# An antibody interface across the helices and strand of an ABM domain

A glutamine on one of the target's helices sat cradled in the antibody's light chain, flanked by tyrosines and hydrogen-bonded through both side chain and backbone. The target was an ABM domain-containing protein from Pseudomonadota, and the binder was an Fv. All structures and outcomes here were predicted by computation, and none was measured in the laboratory.

Target sequence: MLLLLAQLQAKTAARGEVKTILERLVASTQDEAGNIFYAVHQQQDQPDNFMVYELYRDQAACDVHLQSEPVTAALQGMEALLENPPVITFCDTLAHTSMKA

Starting design: VH: EVQLLESGGGLVQPGGSLRLSCAASGFSFSWSIMSWVRQAPGKGLEWVSSIFWDGIRIYYADSVKGRFTISRDNSKNTLYLQMNSLRAEDTAVYYCAREALLDYKPFRFEDVWGQGTTVTVSS VL: QAVLTQPASLSASPGASASLTCTLRSGLSVGDYYIYWYQQKPGSPPQYLLRYLSDSKKQQGSGVPSRFSGSKDASANAGILLISGLQSEDEADYYCMIIQDRRWVFGGGTKLTVL

HC and LC mark the binder's heavy and light chains, and residues without either label belong to the target. Numbering is sequential along each chain.

That glutamine, Gln67, was surrounded by LC Tyr34, LC Tyr36, LC Arg51 and LC Ile99. The heavy chain covered the neighbouring helix from Thr72 to Glu79, the loop through Pro85 and Pro86, and the strand carrying Ile88 and Phe90. Each variant was made from the current lead, initially the starting design, and compared with it.

## The proline loop and the strand

The first variant combined HC W31Y, HC L101N and LC D32M, and it ranked lower. HC Trp31 had spread across Leu75, Glu79, Leu82, Pro85 and Pro86, HC Leu101 had rested on Leu66, and LC Asp32 had formed a salt bridge with Arg57. The variant could not be placed reliably on the target. A smaller ring, a lost hydrophobic side chain and a missing charge were all plausible causes.

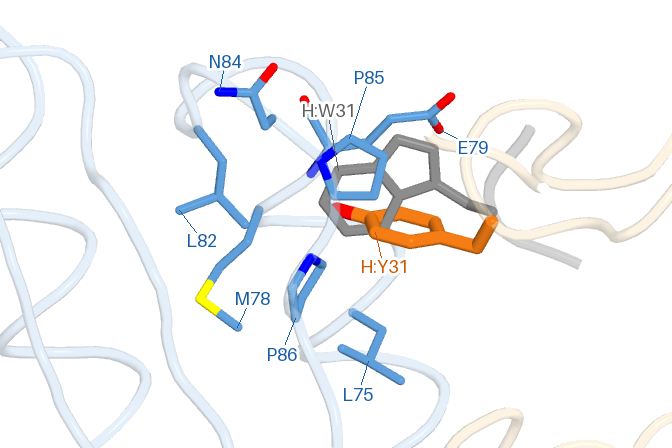
HC W31Y, with the old side chain in gray, the new one in orange and target residues including Leu75, Glu79, Leu82, Pro85 and Pro86 in blue. The close-ups each come from a single predicted structure, whose polar contacts are dashed; some don't hold up in repeat predictions, and the text doesn't count them.

HC R57N, in CDR-H2, was predicted to boost binding and became the current lead. The arginine had hydrogen-bonded to the Ile88 backbone while lying against Ile88 and Phe90. Asparagine kept only the hydrogen bond. Meanwhile LC Arg102 settled against Phe90, and HC Leu101 eased away from Leu66. A short, neutral amide may have satisfied the strand's backbone while leaving more room for the light chain.

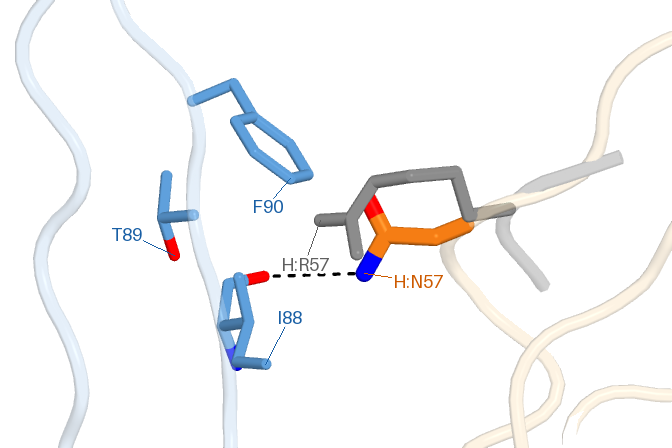
HC R57N beside target residues Ile88, Thr89 and Phe90.

## CDR-L3 and the Gln59 to Gln67 helix

With LC D101S, predicted binding was essentially unchanged, and the current lead stayed. This CDR-L3 position made a backbone hydrogen bond to Asp63 with either side chain, which probably explained its tolerance. Packing between LC Leu53 and Val64, and between LC Arg102 and Gln59, disappeared at no evident net cost.

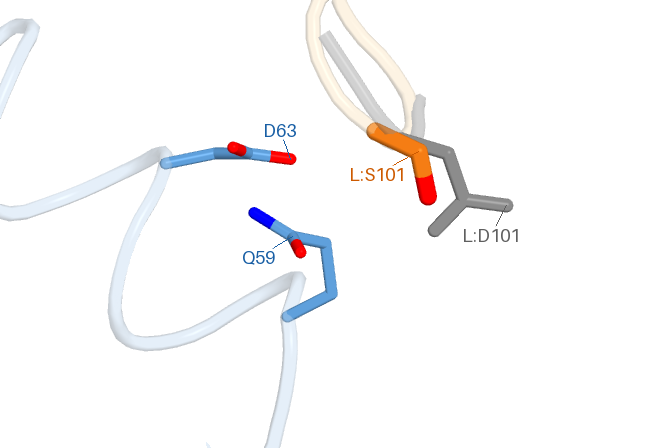
LC D101S with target residues Gln59 and Asp63.

Together, HC N57F, HC L101W and LC D32E ranked far lower. No dependable complex emerged. Phenylalanine had no side-chain group to replace the bond from HC Asn57 to the Ile88 backbone. Tryptophan added bulk where HC Leu101 had only grazed Leu66, Gln67 and Thr72, and glutamate lengthened the acid paired with Arg57. Crowding seemed possible, but no single change could be blamed.

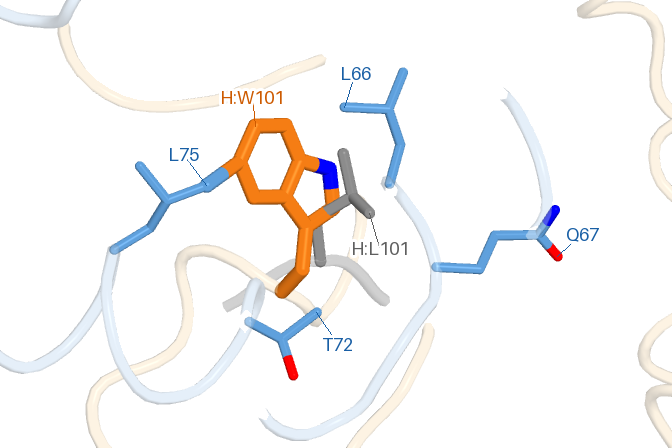
HC L101W among target residues Leu66, Gln67, Thr72 and Leu75.

LC R102Y was predicted to diminish binding. Like the arginine, tyrosine hydrogen-bonded to Gln59 and lay against Gln59 and Phe90, and the adjacent LC Asp101 even gained contact with Gln59. The contacts did not account for the decline.

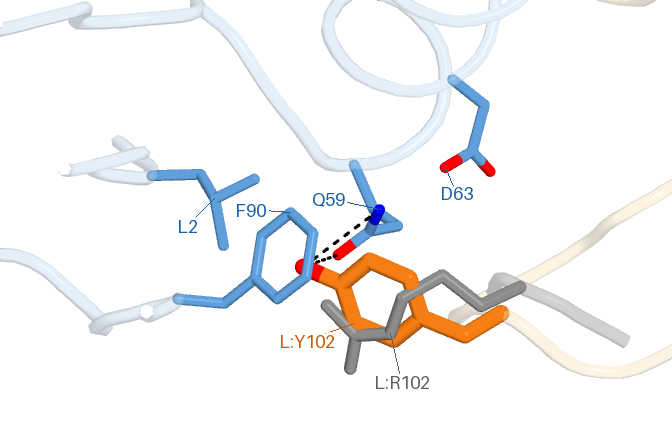
LC R102Y with target residues Leu2, Gln59, Asp63 and Phe90.

## CDR-H1 and CDR-H2, from Glu79 to Phe90

The modelled interface deteriorated sharply with HC D54F. The aspartate had only brushed Ile88, yet with phenylalanine there the antibody had no well-defined position on the target. A small, polar residue may have been needed to shape the CDR-H2 turn, or the ring may simply not have fitted.

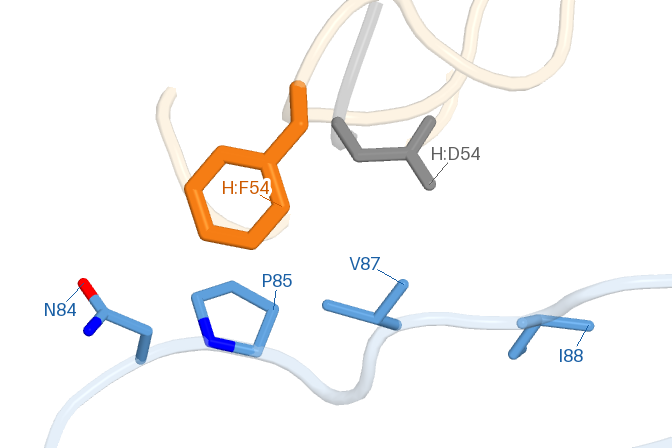
HC D54F near target residues Asn84, Pro85, Val87 and Ile88.

HC S28R ranked about level with the current lead and was not kept. In CDR-H1, serine's hydrogen bond to Glu79 gave way to a salt bridge and packing against the same residue. Across the interface, LC Asp32 lost its salt bridge with Arg57, so gain and loss may have cancelled.

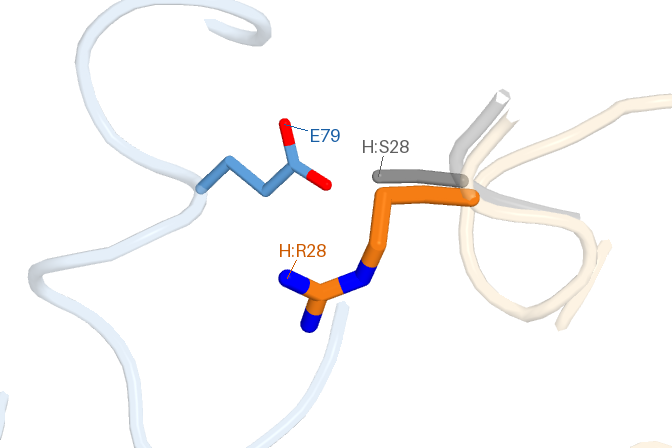
HC S28R facing target residue Glu79.

Predicted binding was improved by HC F52W, which joined HC R57N in the current lead. The phenylalanine had by then been making only glancing contact with Ile88, whereas tryptophan lay against both Ile88 and Phe90. The larger indole presumably reached this hydrophobic face of the strand better, outweighing the loss of packing between LC Leu53 and Val64.

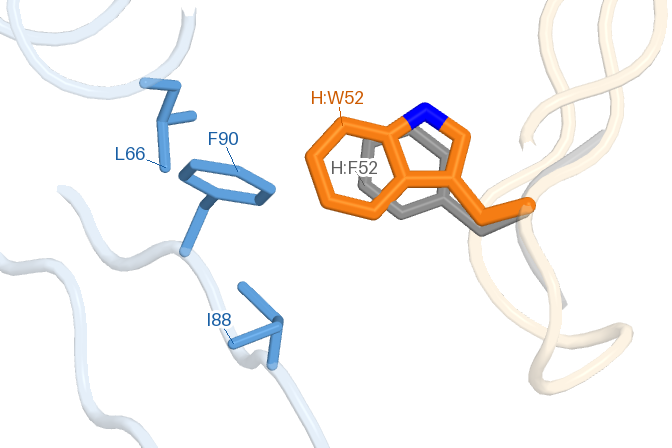
HC F52W with target residues Leu66, Ile88 and Phe90.

## The helical face under CDR-H3 and the light chain

A variant carrying HC Y104E, LC D32S and LC R102N ranked lower. HC Tyr104 had leaned on Gln76, where glutamate made a backbone hydrogen bond instead. LC Ser32 gave up the salt bridge to Arg57, and LC Asn102 lost arginine's hydrogen bond to Gln59 and its close fit against Gln59 and Phe90. LC Leu53 regained Val64, but the shorter side chains together apparently surrendered more than that restored.

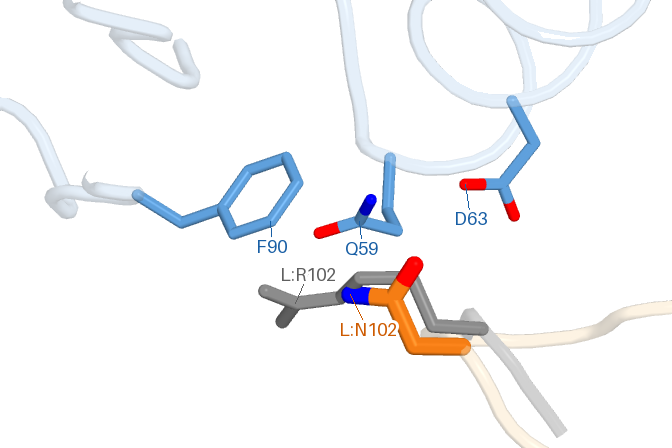
LC R102N with target residues Gln59, Asp63 and Phe90.

Combining HC W31N, HC Y104F and LC Y34R greatly reduced predicted binding. Beforehand, HC Trp31 had covered Glu79, Leu82, Pro85 and Pro86, HC Tyr104 had met Gln76, and LC Tyr34 had lain over Val64 and Gln67. The variant's placement was too uncertain for new contacts to be read. Losing the rings at HC 31 and LC 34 seemed likelier to matter than losing a hydroxyl, though the changes were not separated.

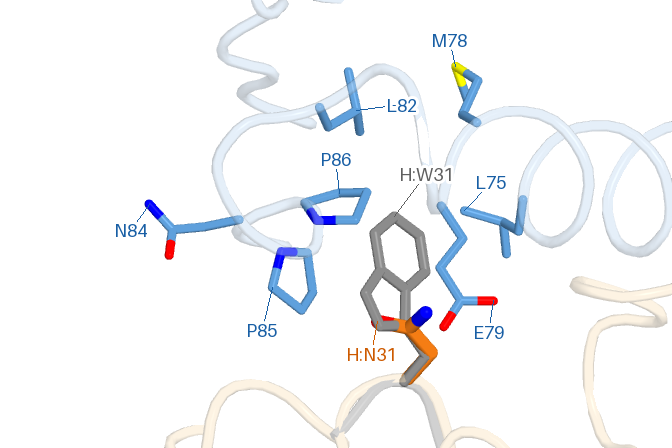
HC W31N, with the variant laid onto the earlier design's pose, near target residues including Glu79, Leu82, Pro85 and Pro86.

HC S30D, HC D103Q and LC L53D, made together, ranked far lower. The original residues had only skimmed Pro85, Gln76 and Val64, respectively, and the variant gave no trustworthy bound arrangement. Carboxylates beside the nonpolar Pro85 and Val64 could have been costly to strip of water, but such light contacts offered no firm explanation.

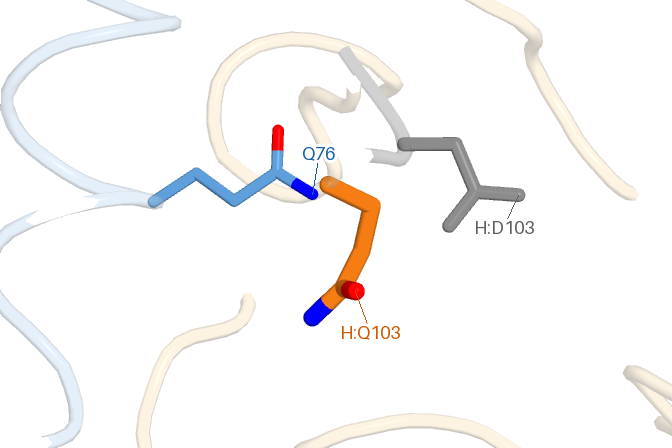
HC D103Q near target residue Gln76, with the variant superimposed on the earlier design's pose.

With LC Y33W, the modelled interface deteriorated. Either ring sat on Ala60, so the larger one found no new partner, while the adjacent LC Asp32 lost its salt bridge to Arg57. Accommodating the indole may have shifted CDR-L1 enough to separate the charges.

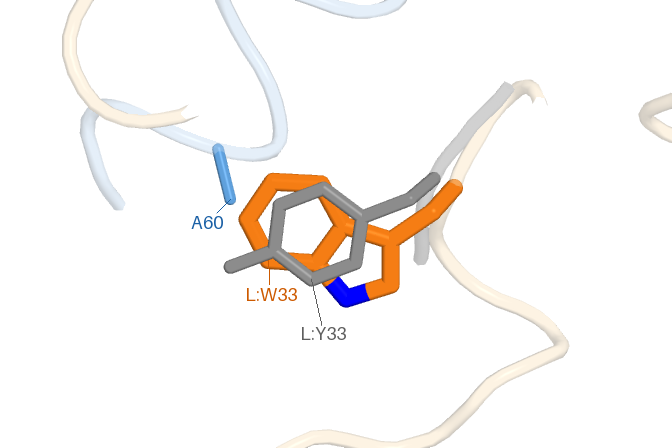
LC Y33W beside target residue Ala60.

The combination of HC Y104K, HC P106Y and LC L53V was predicted to diminish binding. Lysine preserved tyrosine's contact with Gln76, HC 106 had no lasting target contact before or after, and valine lost leucine's faint touch on Val64. These small differences left the result largely unexplained.

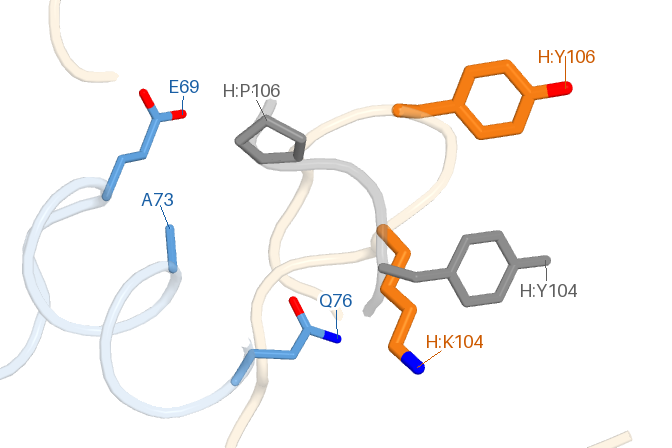
HC Y104K and HC P106Y with target residues Glu69, Ala73 and Gln76.

LC D32P ranked lower than the current lead. Proline could not pair with Arg57 and merely grazed Val64, and LC Tyr33 came off Ala60. Besides removing the charge, proline's constrained backbone probably altered how CDR-L1 presented the next residue.

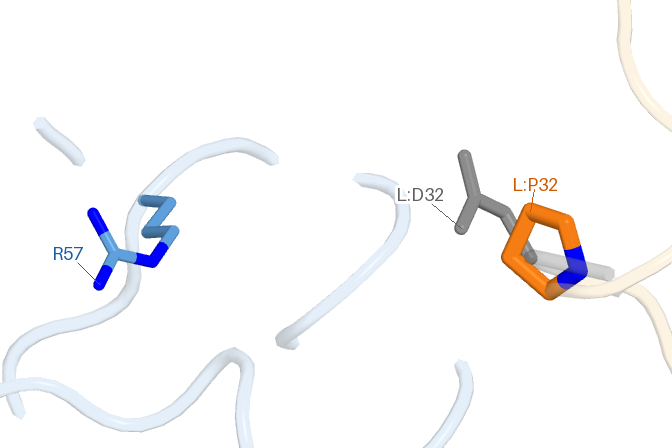
LC D32P with target residue Arg57.

Predicted binding was much reduced when HC R108L, LC L53R and LC D101E came together. HC 108 had no persistent target contact in either form, and LC Glu101 retained the contacts with Gln59 and Asp63. LC Arg53 reached Val64 and HC Asn57 reached Phe90, but CDR-L1 lost both its salt bridge to Arg57 and its hold on Ala60. LC D32P had lost those at a smaller cost, so something further, perhaps the shape of CDR-H3, may have contributed.

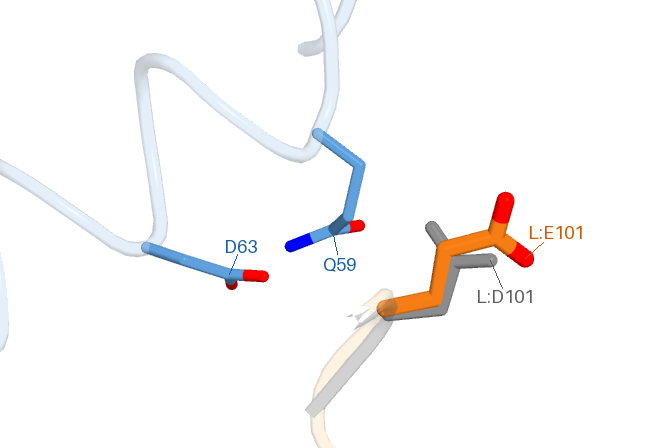
LC D101E beside target residues Gln59 and Asp63.

On its own, HC P106Y ranked lower. Neither residue engaged the target steadily, and the only contact difference was a gain, LC Leu53 against Val64. The cause was therefore probably indirect, with proline helping to hold CDR-H3 in shape. This change could also have accounted for the decline of the earlier variant that contained it.

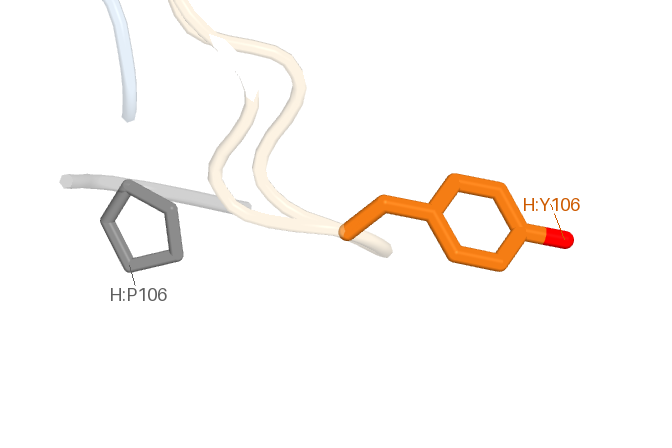
HC P106Y, with the old binder laid onto the new pose and no target residue near enough to be drawn.

A variant with HC D103N, HC F107P and LC D101S ranked far higher and became the current lead. HC 103 moved from brushing Gln76 to brushing Thr72, HC Pro107 gave up phenylalanine's contact with Glu69, and LC Ser101 kept the contacts with Gln59 and Asp63. The gains lay elsewhere: HC Leu101 and HC Leu102 closed onto Leu66, and HC Trp31 extended to Asn84. Because LC D101S had been neutral in an earlier background, a reshaped CDR-H3 was a reasonable reading, though no individual change could be credited.

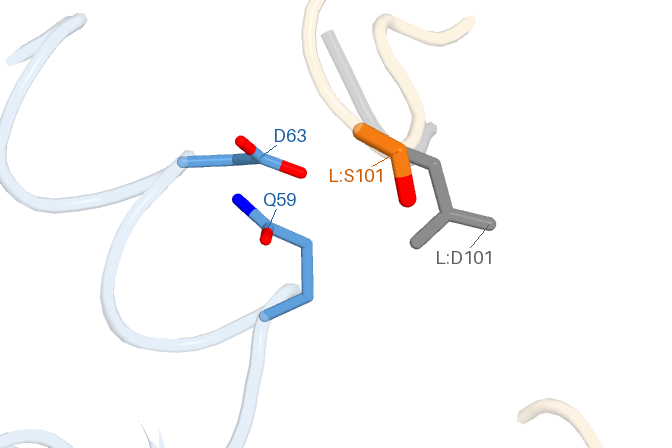
LC D101S next to target residues Gln59 and Asp63.

In this background, LC R102Y left predicted binding about the same and was not adopted. Tyrosine preserved the hydrogen bond to Gln59 and the contact with Phe90, and it added packing against Gln59 and Leu66. The same change had ranked lower before, so its effect appeared to depend on its surroundings, possibly on whether the ring could reach Leu66.

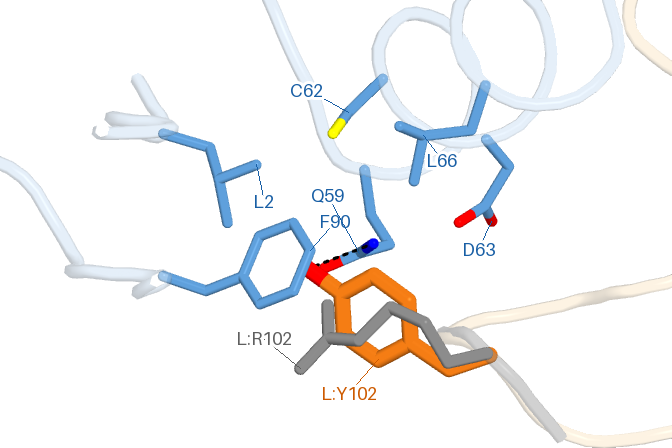
LC R102Y among target residues including Gln59, Asp63, Leu66 and Phe90.

## The whole interface

The best design overall carried HC F52W, HC R57N, HC D103N, HC F107P and LC D101S. It ranked far higher than the starting design, and its interface was predicted with confidence.

Final design: VH: EVQLLESGGGLVQPGGSLRLSCAASGFSFSWSIMSWVRQAPGKGLEWVSSIWWDGINIYYADSVKGRFTISRDNSKNTLYLQMNSLRAEDTAVYYCAREALLNYKPPRFEDVWGQGTTVTVSS VL: QAVLTQPASLSASPGASASLTCTLRSGLSVGDYYIYWYQQKPGSPPQYLLRYLSDSKKQQGSGVPSRFSGSKDASANAGILLISGLQSEDEADYYCMIIQSRRWVFGGGTKLTVL

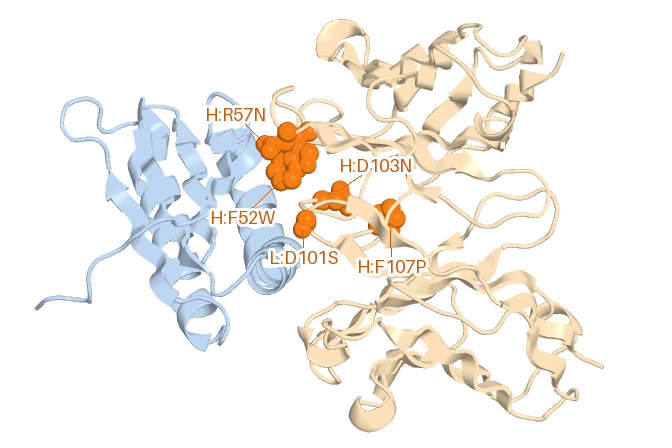
The whole final complex, with the target in pale blue, the binder in pale orange and the side chains that differ from the start as orange spheres.

Along the strand and loop, the predictions favored broad aromatic surfaces alongside hydrogen bonds to the target's backbone. Tryptophan at HC 52 covered Ile88 and Phe90, and a compact asparagine at HC 57 bonded to the Ile88 backbone; each was supported by a single change. HC Trp31 and HC Trp53 covered the proline loop, although the former was replaced only in combinations and the latter never.

On the helices, the favored design placed leucines at HC 101 and HC 102 against Leu66, and HC Phe109 against Glu69 and Thr72. It met Glu79 with hydrogen bonds from HC Ser28 and HC Tyr104 and a salt bridge from HC Lys105. The light chain kept its cradle around Gln67, a tyrosine at LC 33 on Ala60, and a long side chain at LC 102 that bonded to Gln59 while reaching Phe90. Aspartate remained the preferred residue at LC 32, though its salt bridge to Arg57 was not among the final contacts.

The predictions argued against phenylalanine at HC 54, tryptophan at LC 33, proline at LC 32 and tyrosine in place of HC Pro106, and less specifically against combinations that stripped aromatic rings from the interface. They favored hydrophobic cover over Leu66, the proline loop and the strand, polar partners for Gln59, Gln67 and Glu79, and caution with loop residues that hardly met the target but may have positioned those that did.